Researcher: Which surface does the binder cover on our target, the UPF0157 protein SCO7215 from Streptomyces coelicolor? The binder is a nanobody, and these are the sequences.

Target: MTNSSGRRRPDVTTVEIIGGPEALEIGLSDYDARWAETYLRHRRRILDALGADVDVEHIGSTSVPGLAAKPIVDIVVAVADITSEEDYLDALLAAGYELRVREPGHRLVRTPGRDVHVHVYERGAAAVHEYLLFRDHLRADADDRALYENVKRALFEQPWNDMNDYSDAKSDVILAIKSRAGAARR

Starting nanobody: QVQLVESGGALVQPGGSLRLSCAASGFPFYRVSARWYRQAPGKEREWVATIKHSKGKTAYEDSVKGRFTISRDDARNTVYLQMNSLKPEDTAVYYCAKAGEYDPWEIDPGSWGQGTQVTVSS

In silico complex, binder last:
Amino acid sequence: MTNSSGRRRPDVTTVEIIGGPEALEIGLSDYDARWAETYLRHRRRILDALGADVDVEHIGSTSVPGLAAKPIVDIVVAVADITSEEDYLDALLAAGYELRVREPGHRLVRTPGRDVHVHVYERGAAAVHEYLLFRDHLRADADDRALYENVKRALFEQPWNDMNDYSDAKSDVILAIKSRAGAARR
Amino acid sequence: QVQLVESGGALVQPGGSLRLSCAASGFPFYRVSARWYRQAPGKEREWVATIKHSKGKTAYEDSVKGRFTISRDDARNTVYLQMNSLKPEDTAVYYCAKAGEYDPWEIDPGSWGQGTQVTVSS
Repeated sequence: MTNSSGRRRPDVTTVEIIGGPEALEIGLSDYDARWAETYLRHRRRILDALGADVDVEHIGSTSVPGLAAKPIVDIVVAVADITSEEDYLDALLAAGYELRVREPGHRLVRTPGRDVHVHVYERGAAAVHEYLLFRDHLRADADDRALYENVKRALFEQPWNDMNDYSDAKSDVILAIKSRAGAARR
Repeated sequence: QVQLVESGGALVQPGGSLRLSCAASGFPFYRVSARWYRQAPGKEREWVATIKHSKGKTAYEDSVKGRFTISRDDARNTVYLQMNSLKPEDTAVYYCAKAGEYDPWEIDPGSWGQGTQVTVSS
């Protein structure tokens, strides 16, 4: 039974974090080729659940060979209409994911073990483009890949009692790399 | 409900100054980074400046360094962008944004304001 009308509706206006905030409990790991294998298993699971009319990509640090990362595989799923949760959410929950975040333009579902994060965005969202641009740059640019890794390792040598503080400390190097990625593509 | 409301955009001559404001509500403002973006006619939205949460460091896009200053007042839930030495190339709609939750690259502005128009014209 098709339940999507294709009709646009207002998106949510609040940020909902199911289960509340979490502390940073996971350390940095050297690159592990099994992250790509994990992505491929979850890509198949997602496509089986949602059908072929979605885009599924490996994103985040685990998508860059040779880059140390927290061992959390990040996946982006681009859907036709983020506000039509009936088109994707129950199917993802039935596939074994659980809802973690609901916010304007974005839903996050994840495995119960918290080792795979599935980010749902609308196809054409700027975030999807930016995630892929940054990934592709780090895949191709060994100097920026090494810079990003070195900054992350230095940050993990310090105590962090709030994930937001850690994320903020990373943002400087991310923005510098992103500026170079934009220039290189010209 | 999450709200970001920009104000202060105006028409100014080259070399002039403007101060933009962004009033935030509906979330714990002191715990999130705030950012300014801009979008010129016919162009994609581009990052301008970031201020990290509460007393955090600032970062700027190269073309505005030394001319623009981002600041925040957590008591008033407000972010500012002081723009000096304005050039015609700074003409754009300016948007205030907050970071999204669990953004693996810290590049997704989870929520946007409606924007305020800045026009620099002789």

Modeller: The modelled site is mostly helical, with strands and loops alongside, and mixes charged, aromatic and aliphatic residues. All structures and binding effects here are computed, and none is measured. Numbering runs sequentially along each chain, without an antibody scheme. Each variant is compared with the reference, the best design so far. Initially that is the starting nanobody, which has no reliable placement on the target.

Researcher: What comes of the binder substitutions K52→R and H53→S in the CDR2 loop, with D108→I in CDR3?

Modeller: The calculation rates this about level with the reference, which stays. Trading an acid for a hydrophobic side chain while altering CDR2 leaves the placement uncertain, so there are no contacts to interpret.

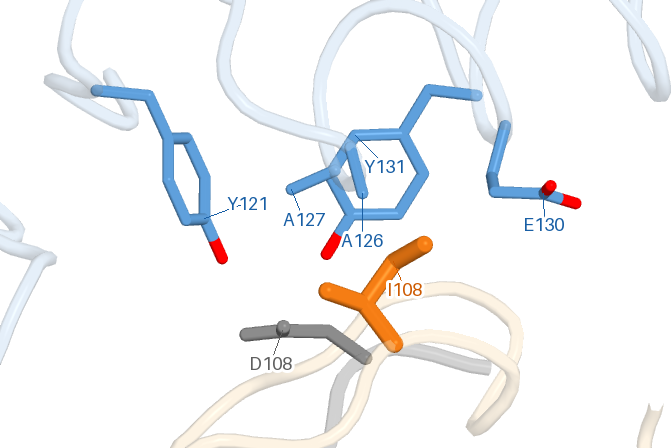
D108→I near target Y121, A127 and Y131, with the old side chain gray, the new one orange and target residues blue. Dashes in these pictures mark polar contacts in a single prediction; the text counts only contacts that most of the models share.

Researcher: And R31→D in CDR1 with I107→N in CDR3?

Modeller: They fare as poorly as the start and are dropped. One reverses a charge and the other makes a hydrophobic position polar, but no dependable pose emerges.

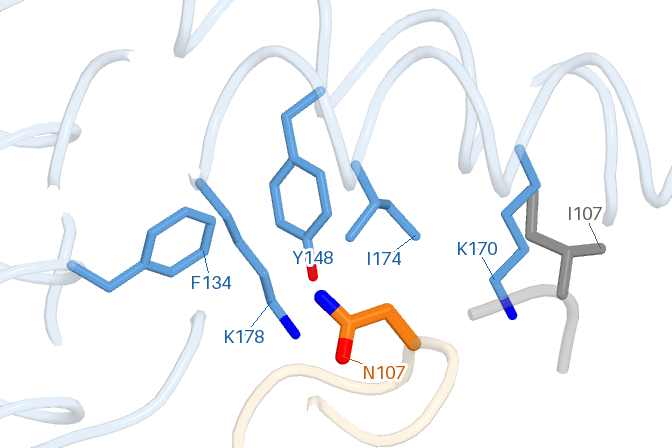
I107→N near target F134, I174 and K178, with the old binder laid onto the new pose.

Researcher: What about S33→D in CDR1, with K52→R and H53→Y?

Modeller: The calculation finds this equally poor. With an added acid and a larger aromatic ring, the binder's position is still unresolved, and the reference stands.

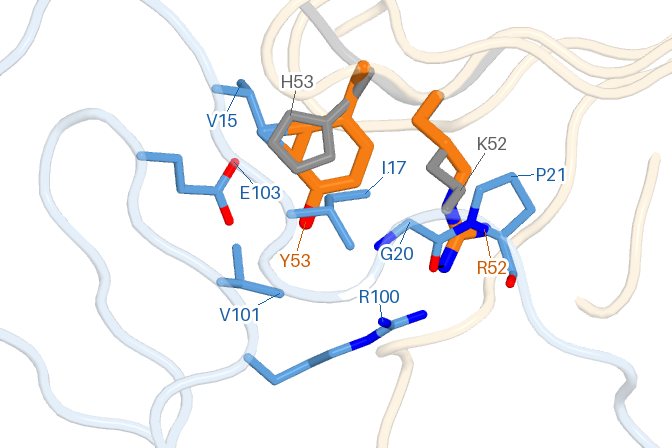
K52→R and H53→Y near target I17, R100 and E103, with the old binder laid onto the new pose.

Researcher: Suppose CDR3 takes D103→I and W105→Y.

Modeller: That rates no better than the start and is set aside. Removing a charge and shrinking an aromatic side chain yields no trustworthy interface.

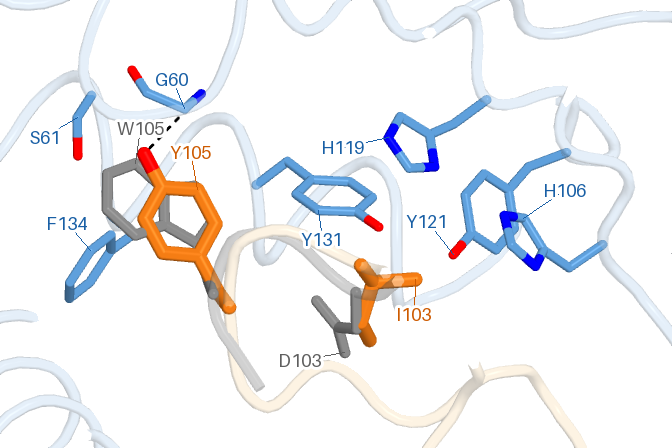
W105→Y and D103→I near target H119, Y131 and F134.

Researcher: How does H53→R do alongside Y102→G in CDR3?

Modeller: The calculation is about indifferent, so neither is kept. CDR2 gains a positive charge and CDR3 loses a ring, but the placement remains too uncertain to judge either.

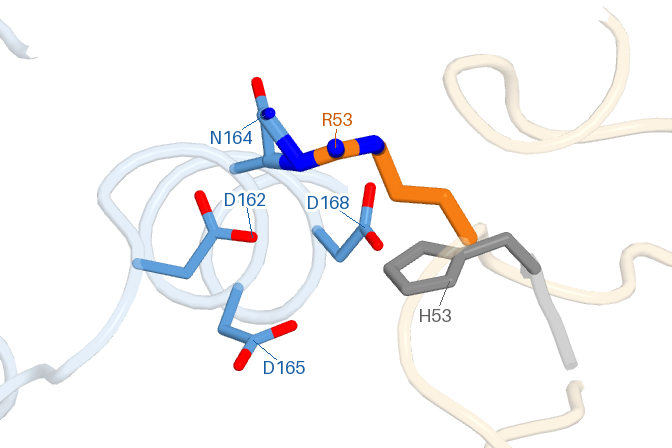
H53→R near target D162, D165 and D168.

Researcher: And K52→R with H53→K?

Modeller: This pair is favored by the calculation and becomes the reference. A credible pose appears: binder R52 lies against target D168 and A169 and hydrogen-bonds to the D168 backbone, while binder K53 forms a salt bridge with target D165. Long, positive side chains plausibly suit this acidic helix. R52 brought no gain in its earlier combinations, so its partners seem to matter, but neither substitution is tested alone.

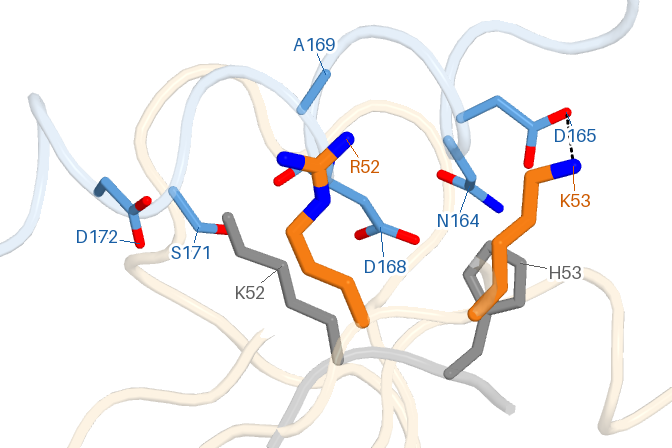
K52→R and H53→K near target D165, D168, A169 and D172.

Researcher: What follows from S33→K with W105→N?

Modeller: The result is about even, and the reference stays. In the reference, binder S33 hydrogen-bonds to target D168, and binder W105 rests against target G60, F134, R135 and L138 while hydrogen-bonding to Y148. The variant has no reliable pose, so the contacts do not explain the tie.

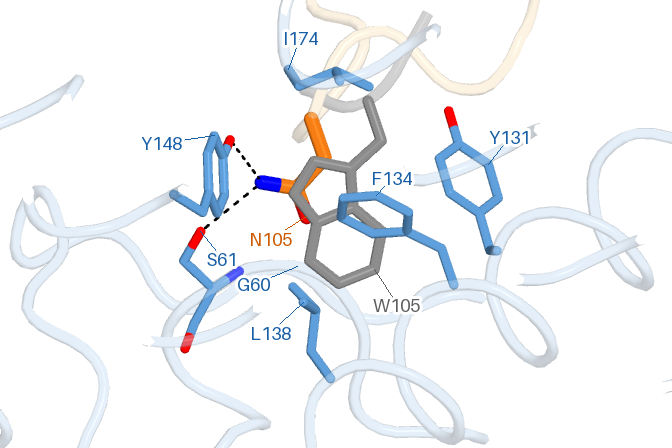
W105→N near target G60, F134, L138 and Y148.

Researcher: Take V32→K in CDR1, with E101→Q and Y102→D in CDR3.

Modeller: The calculation disfavors them, and the pose becomes uncertain. Binder V32 has no steady contact to lose, but E101 touches target I17 and V101 and hydrogen-bonds to N164. Binder Y102 hydrogen-bonds to target E22 and R100 and lies against V101, L108, H117 and M163. A short acid probably replaces that ring badly, though the three effects cannot be separated.

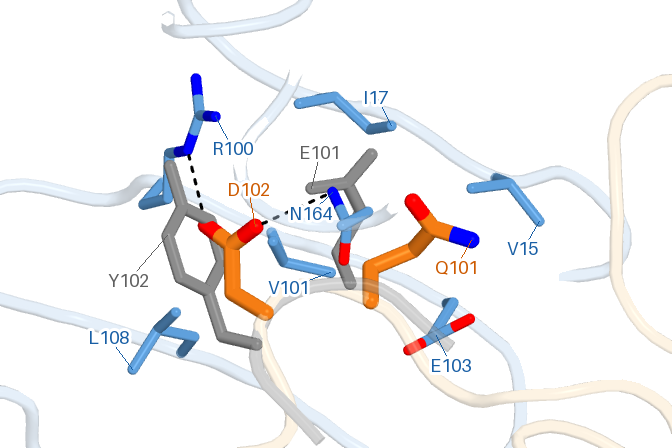
Y102→D and E101→Q near target I17, R100, V101 and L108.

Researcher: What about K55→G in CDR2 with I107→L?

Modeller: Slightly favored by the calculation, both carry forward. Position 55 has no steady contact either way. Binder L107 keeps isoleucine's contacts with target E130, Y131 and K178 and exchanges A127 for F134, while the binder's E106 backbone loses a hydrogen bond to K178. Leucine's branching may fit these aromatic neighbors a little better, or glycine may ease the CDR2 turn.

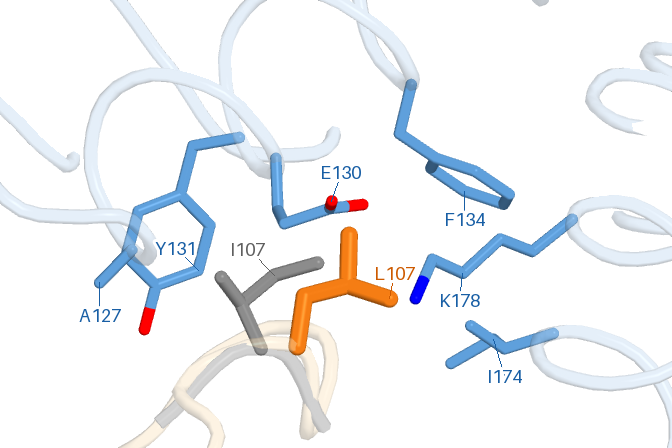
I107→L near target E130, Y131, F134 and K178.

Researcher: And E106→G with D108→T, both in CDR3?

Modeller: The calculation favors this variant, making it the reference. Binder E106 lies against target S171, whereas glycine only grazes L175. Binder T108 keeps contact with target A127 but gives up aspartate's hydrogen bond to Y121. Elsewhere, binder E101 and the Y102 backbone gain hydrogen bonds to target N164, while binder W105 loses contact with target S61. Shedding two negative charges may help on this acid-rich surface.

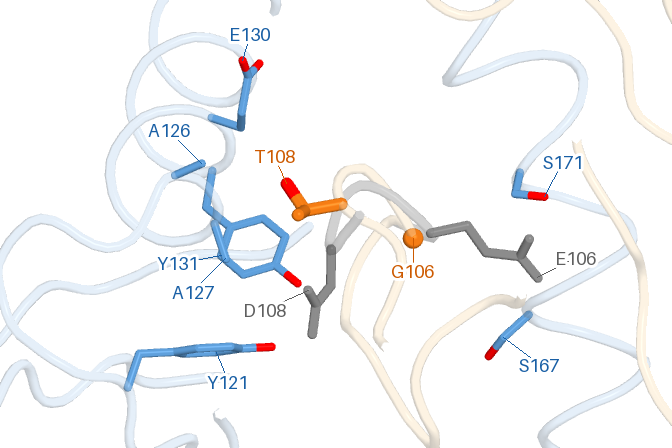
D108→T and E106→G near target Y121, A127, E130 and S171.

Researcher: How about S33→H with P104→L in CDR3?

Modeller: That is disfavored by the calculation. Histidine loses serine's hydrogen bond to target D168. Binder P104 sits against target D74, H119 and Y131, and leucine exchanges H119 for I59 while adding a backbone hydrogen bond to Y131. The pose shifts, and despite new contacts elsewhere, binder R52 and K53 lose their salt bridges to target D172 and D165. The larger side chains may not fit the original arrangement.

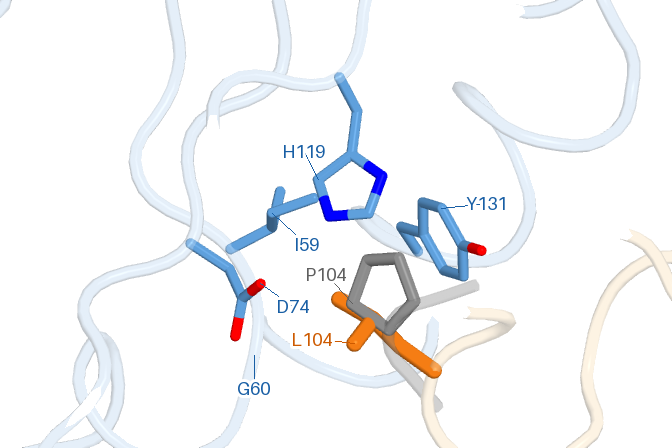
P104→L near target I59, D74, H119 and Y131.

Researcher: What do K53→R and T108→V do?

Modeller: They make little difference to the calculation and are not kept. Binder R53 still touches target D165 but moves its salt bridge to D162, and binder V108 meets target A127 and E130. Preserving charge at one position and shape at the other seems to be tolerated.

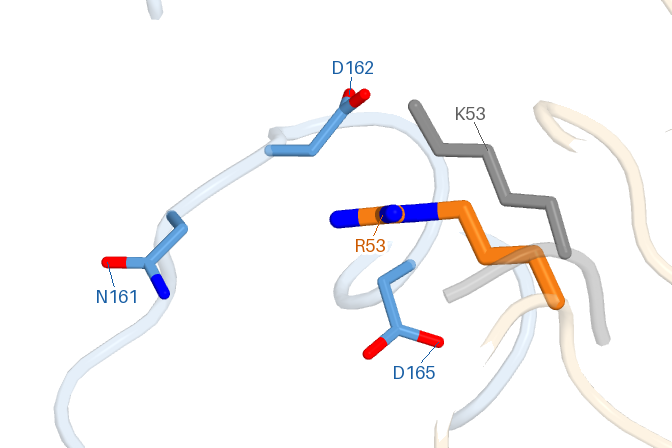
K53→R near target N161, D162 and D165.

Researcher: And S54→N in CDR2 with T108→P?

Modeller: The calculation has no real preference, so the reference holds. Unlike serine, binder N54 hydrogen-bonds to target D165, but binder K53 loses its salt bridge there. Binder P108 touches target Y131 as well as A127. The gains and losses may cancel.

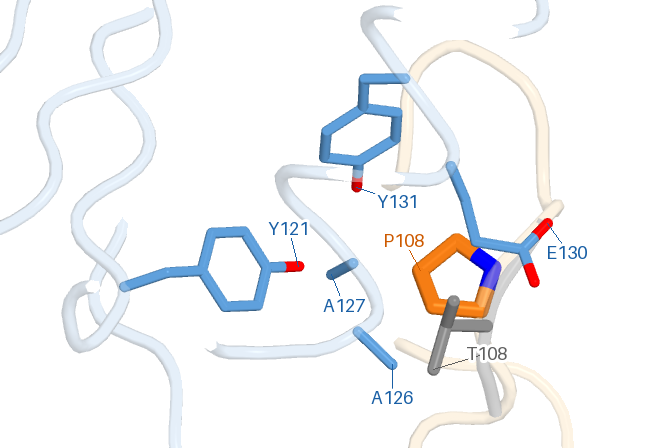
T108→P near target Y121, A127 and Y131.

Researcher: Consider R52→M with P104→Y.

Modeller: The calculation disfavors this pair. Binder M52 touches target D168 and S171 but cannot keep arginine's salt bridge to D172, although binder K57 picks one up. Binder Y104 retains target D74 and hydrogen-bonds to H117, leaving H119 and Y131. Binder D103 also loses its hydrogen bond to target Y131. The lost charge, the bulkier ring or both could be responsible.

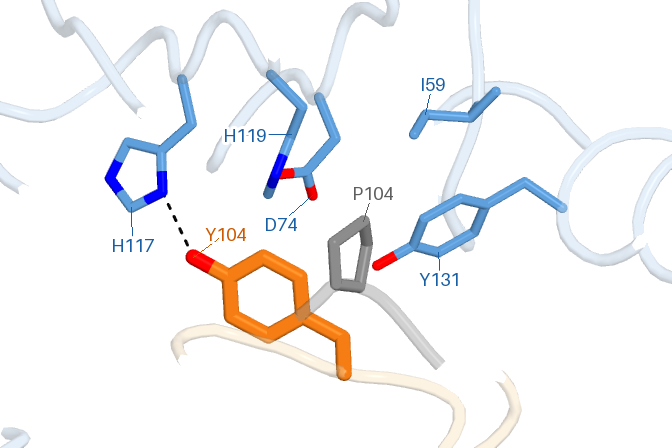
P104→Y near target D74, H117, H119 and Y131.

Researcher: What about A99→P, G100→S and G110→S, toward the ends of CDR3?

Modeller: Together they are favored by the calculation and enter the reference. Positions 99 and 100 only brush the target, before and after. Binder S110 hydrogen-bonds to target E103, where glycine merely grazes the target's P104, and binder K98 gains a salt bridge to E103 too. Adding proline and replacing two glycines may also stiffen the loop, but no single substitution can take the credit.

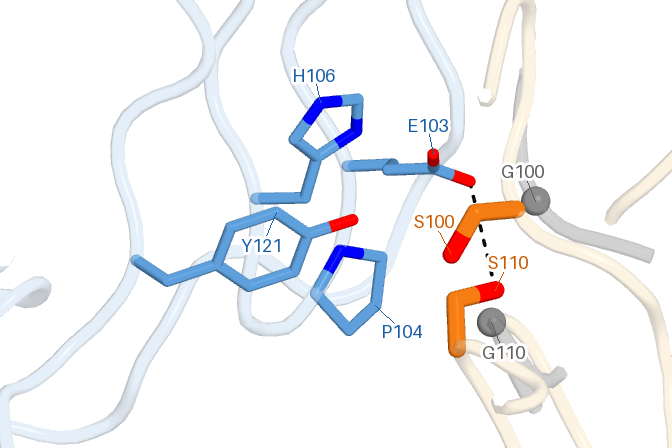
G100→S and G110→S near target E103, P104, H106 and Y121.

Researcher: And P99→H with T108→R?

Modeller: This variant is strongly disfavored by the calculation. Binder H99 presses against target N164 and S167, where proline makes only glancing contacts nearby. Binder R108 reaches beyond target A127 to Y121 and forms a salt bridge with E103. However, the pose shifts, and binder W47, R52 and K53 lose contact with target L175, A169 and D165, respectively. The added bulk probably buys local contacts at the expense of the wider fit.

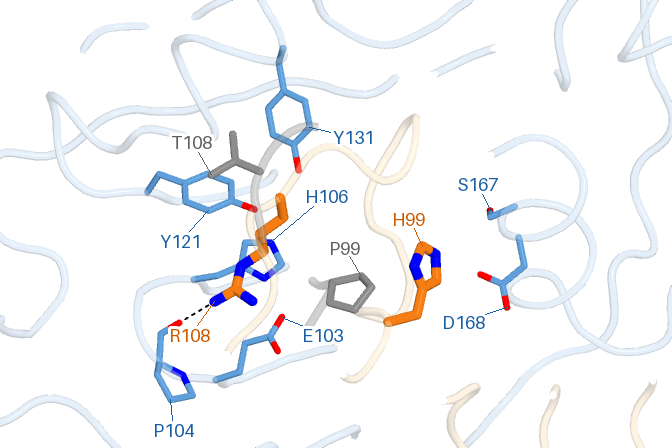
T108→R and P99→H near target E103, Y121, S167 and D168.

Researcher: How do L107→F and S111→W in CDR3 fare?

Modeller: The calculation disfavors them. Binder F107 touches the same target residues as leucine, and W111 rests on target P104, which serine only skims. Binder S100 gains hydrogen bonds, but K98 loses its salt bridge to target E103, and the binder's P104 backbone loses its hydrogen bond to target K170. The larger rings may nudge the loop out of place.

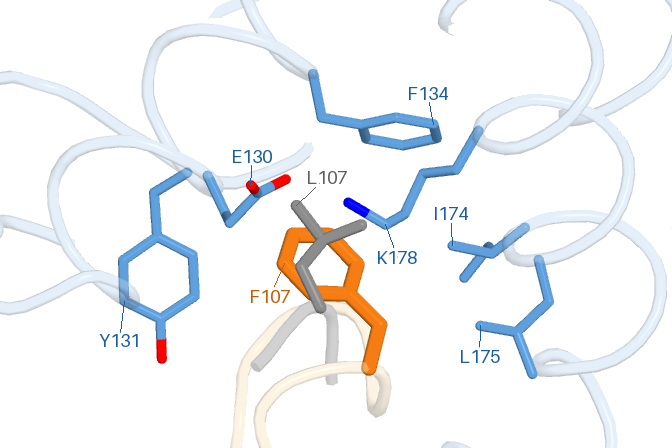
L107→F near target Y131, F134, I174 and K178.

Researcher: And E101→K with W105→Q?

Modeller: They are disfavored by the calculation. Binder K101 still touches target N164 but loses glutamate's hydrogen bond there and its contacts with V15, I17, V101 and E103. Binder Q105 keeps target Y131, F134 and I174 but loses G60, V64, R135, L138 and the hydrogen bond to Y148. Glutamine probably underfills this largely hydrophobic pocket, though the charge reversal may also contribute.

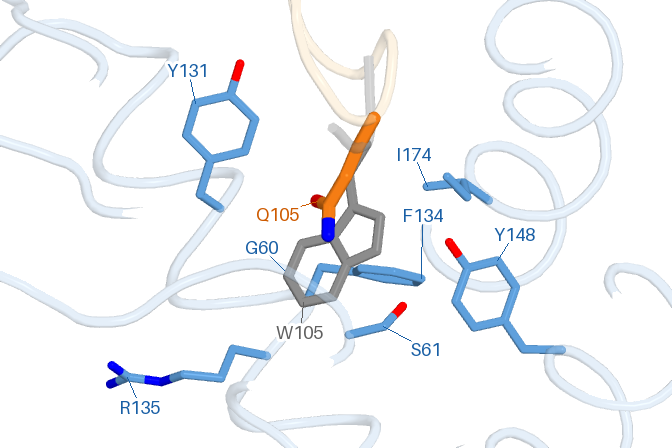
W105→Q near target G60, F134, R135 and Y148.

Researcher: Which design is best overall?

Modeller: It carries K52→R, H53→K, K55→G, A99→P, G100→S, E106→G, I107→L, D108→T and G110→S. The calculation favors it greatly over the start, with moderate confidence in the predicted interface.

Final nanobody: QVQLVESGGALVQPGGSLRLSCAASGFPFYRVSARWYRQAPGKEREWVATIRKSGGKTAYEDSVKGRFTISRDDARNTVYLQMNSLKPEDTAVYYCAKPSEYDPWGLTPSSWGQGTQVTVSS

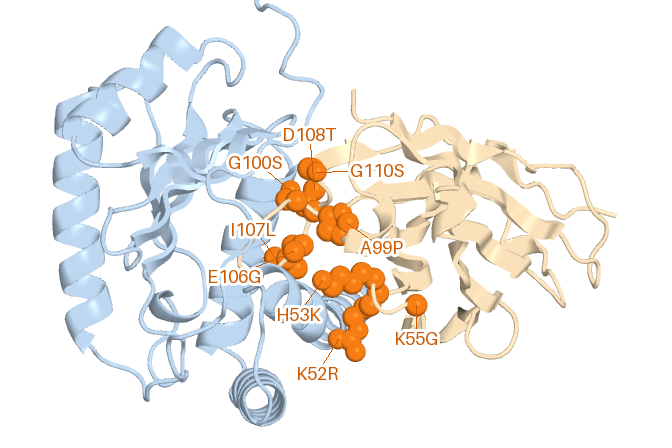
The whole final complex, with the target pale blue, the binder pale orange and side chains that differ from the start as orange spheres.

Researcher: So what does this target want from a binder?

Modeller: The predictions favor an interface carried by CDR3. Binder E101 and the aromatic Y102 cover target I17 and V101 and hydrogen-bond to N164. A compact binder P104 sits against target D74 and Y131, while the hydrophobic W105 and L107 meet target Y131, F134 and I174. Position 108 accepts threonine, valine or proline, all small and uncharged.

Around that core, the predictions favor positive or hydrogen-bonding partners for the target's acids: binder R52 for D172, lysine or arginine at 53 for D165 or D162, S33 for D168, and K98 and S110 for E103.

They argue against keeping acids at both 106 and 108, adding bulk at 99, 104, 107 or 108, and replacing E101 together with either aromatic residue, Y102 or W105. Because the substitutions come in groups, these preferences are inferences, but they point toward a compact, well-packed CDR3 flanked by side chains that complement the target's negative charge.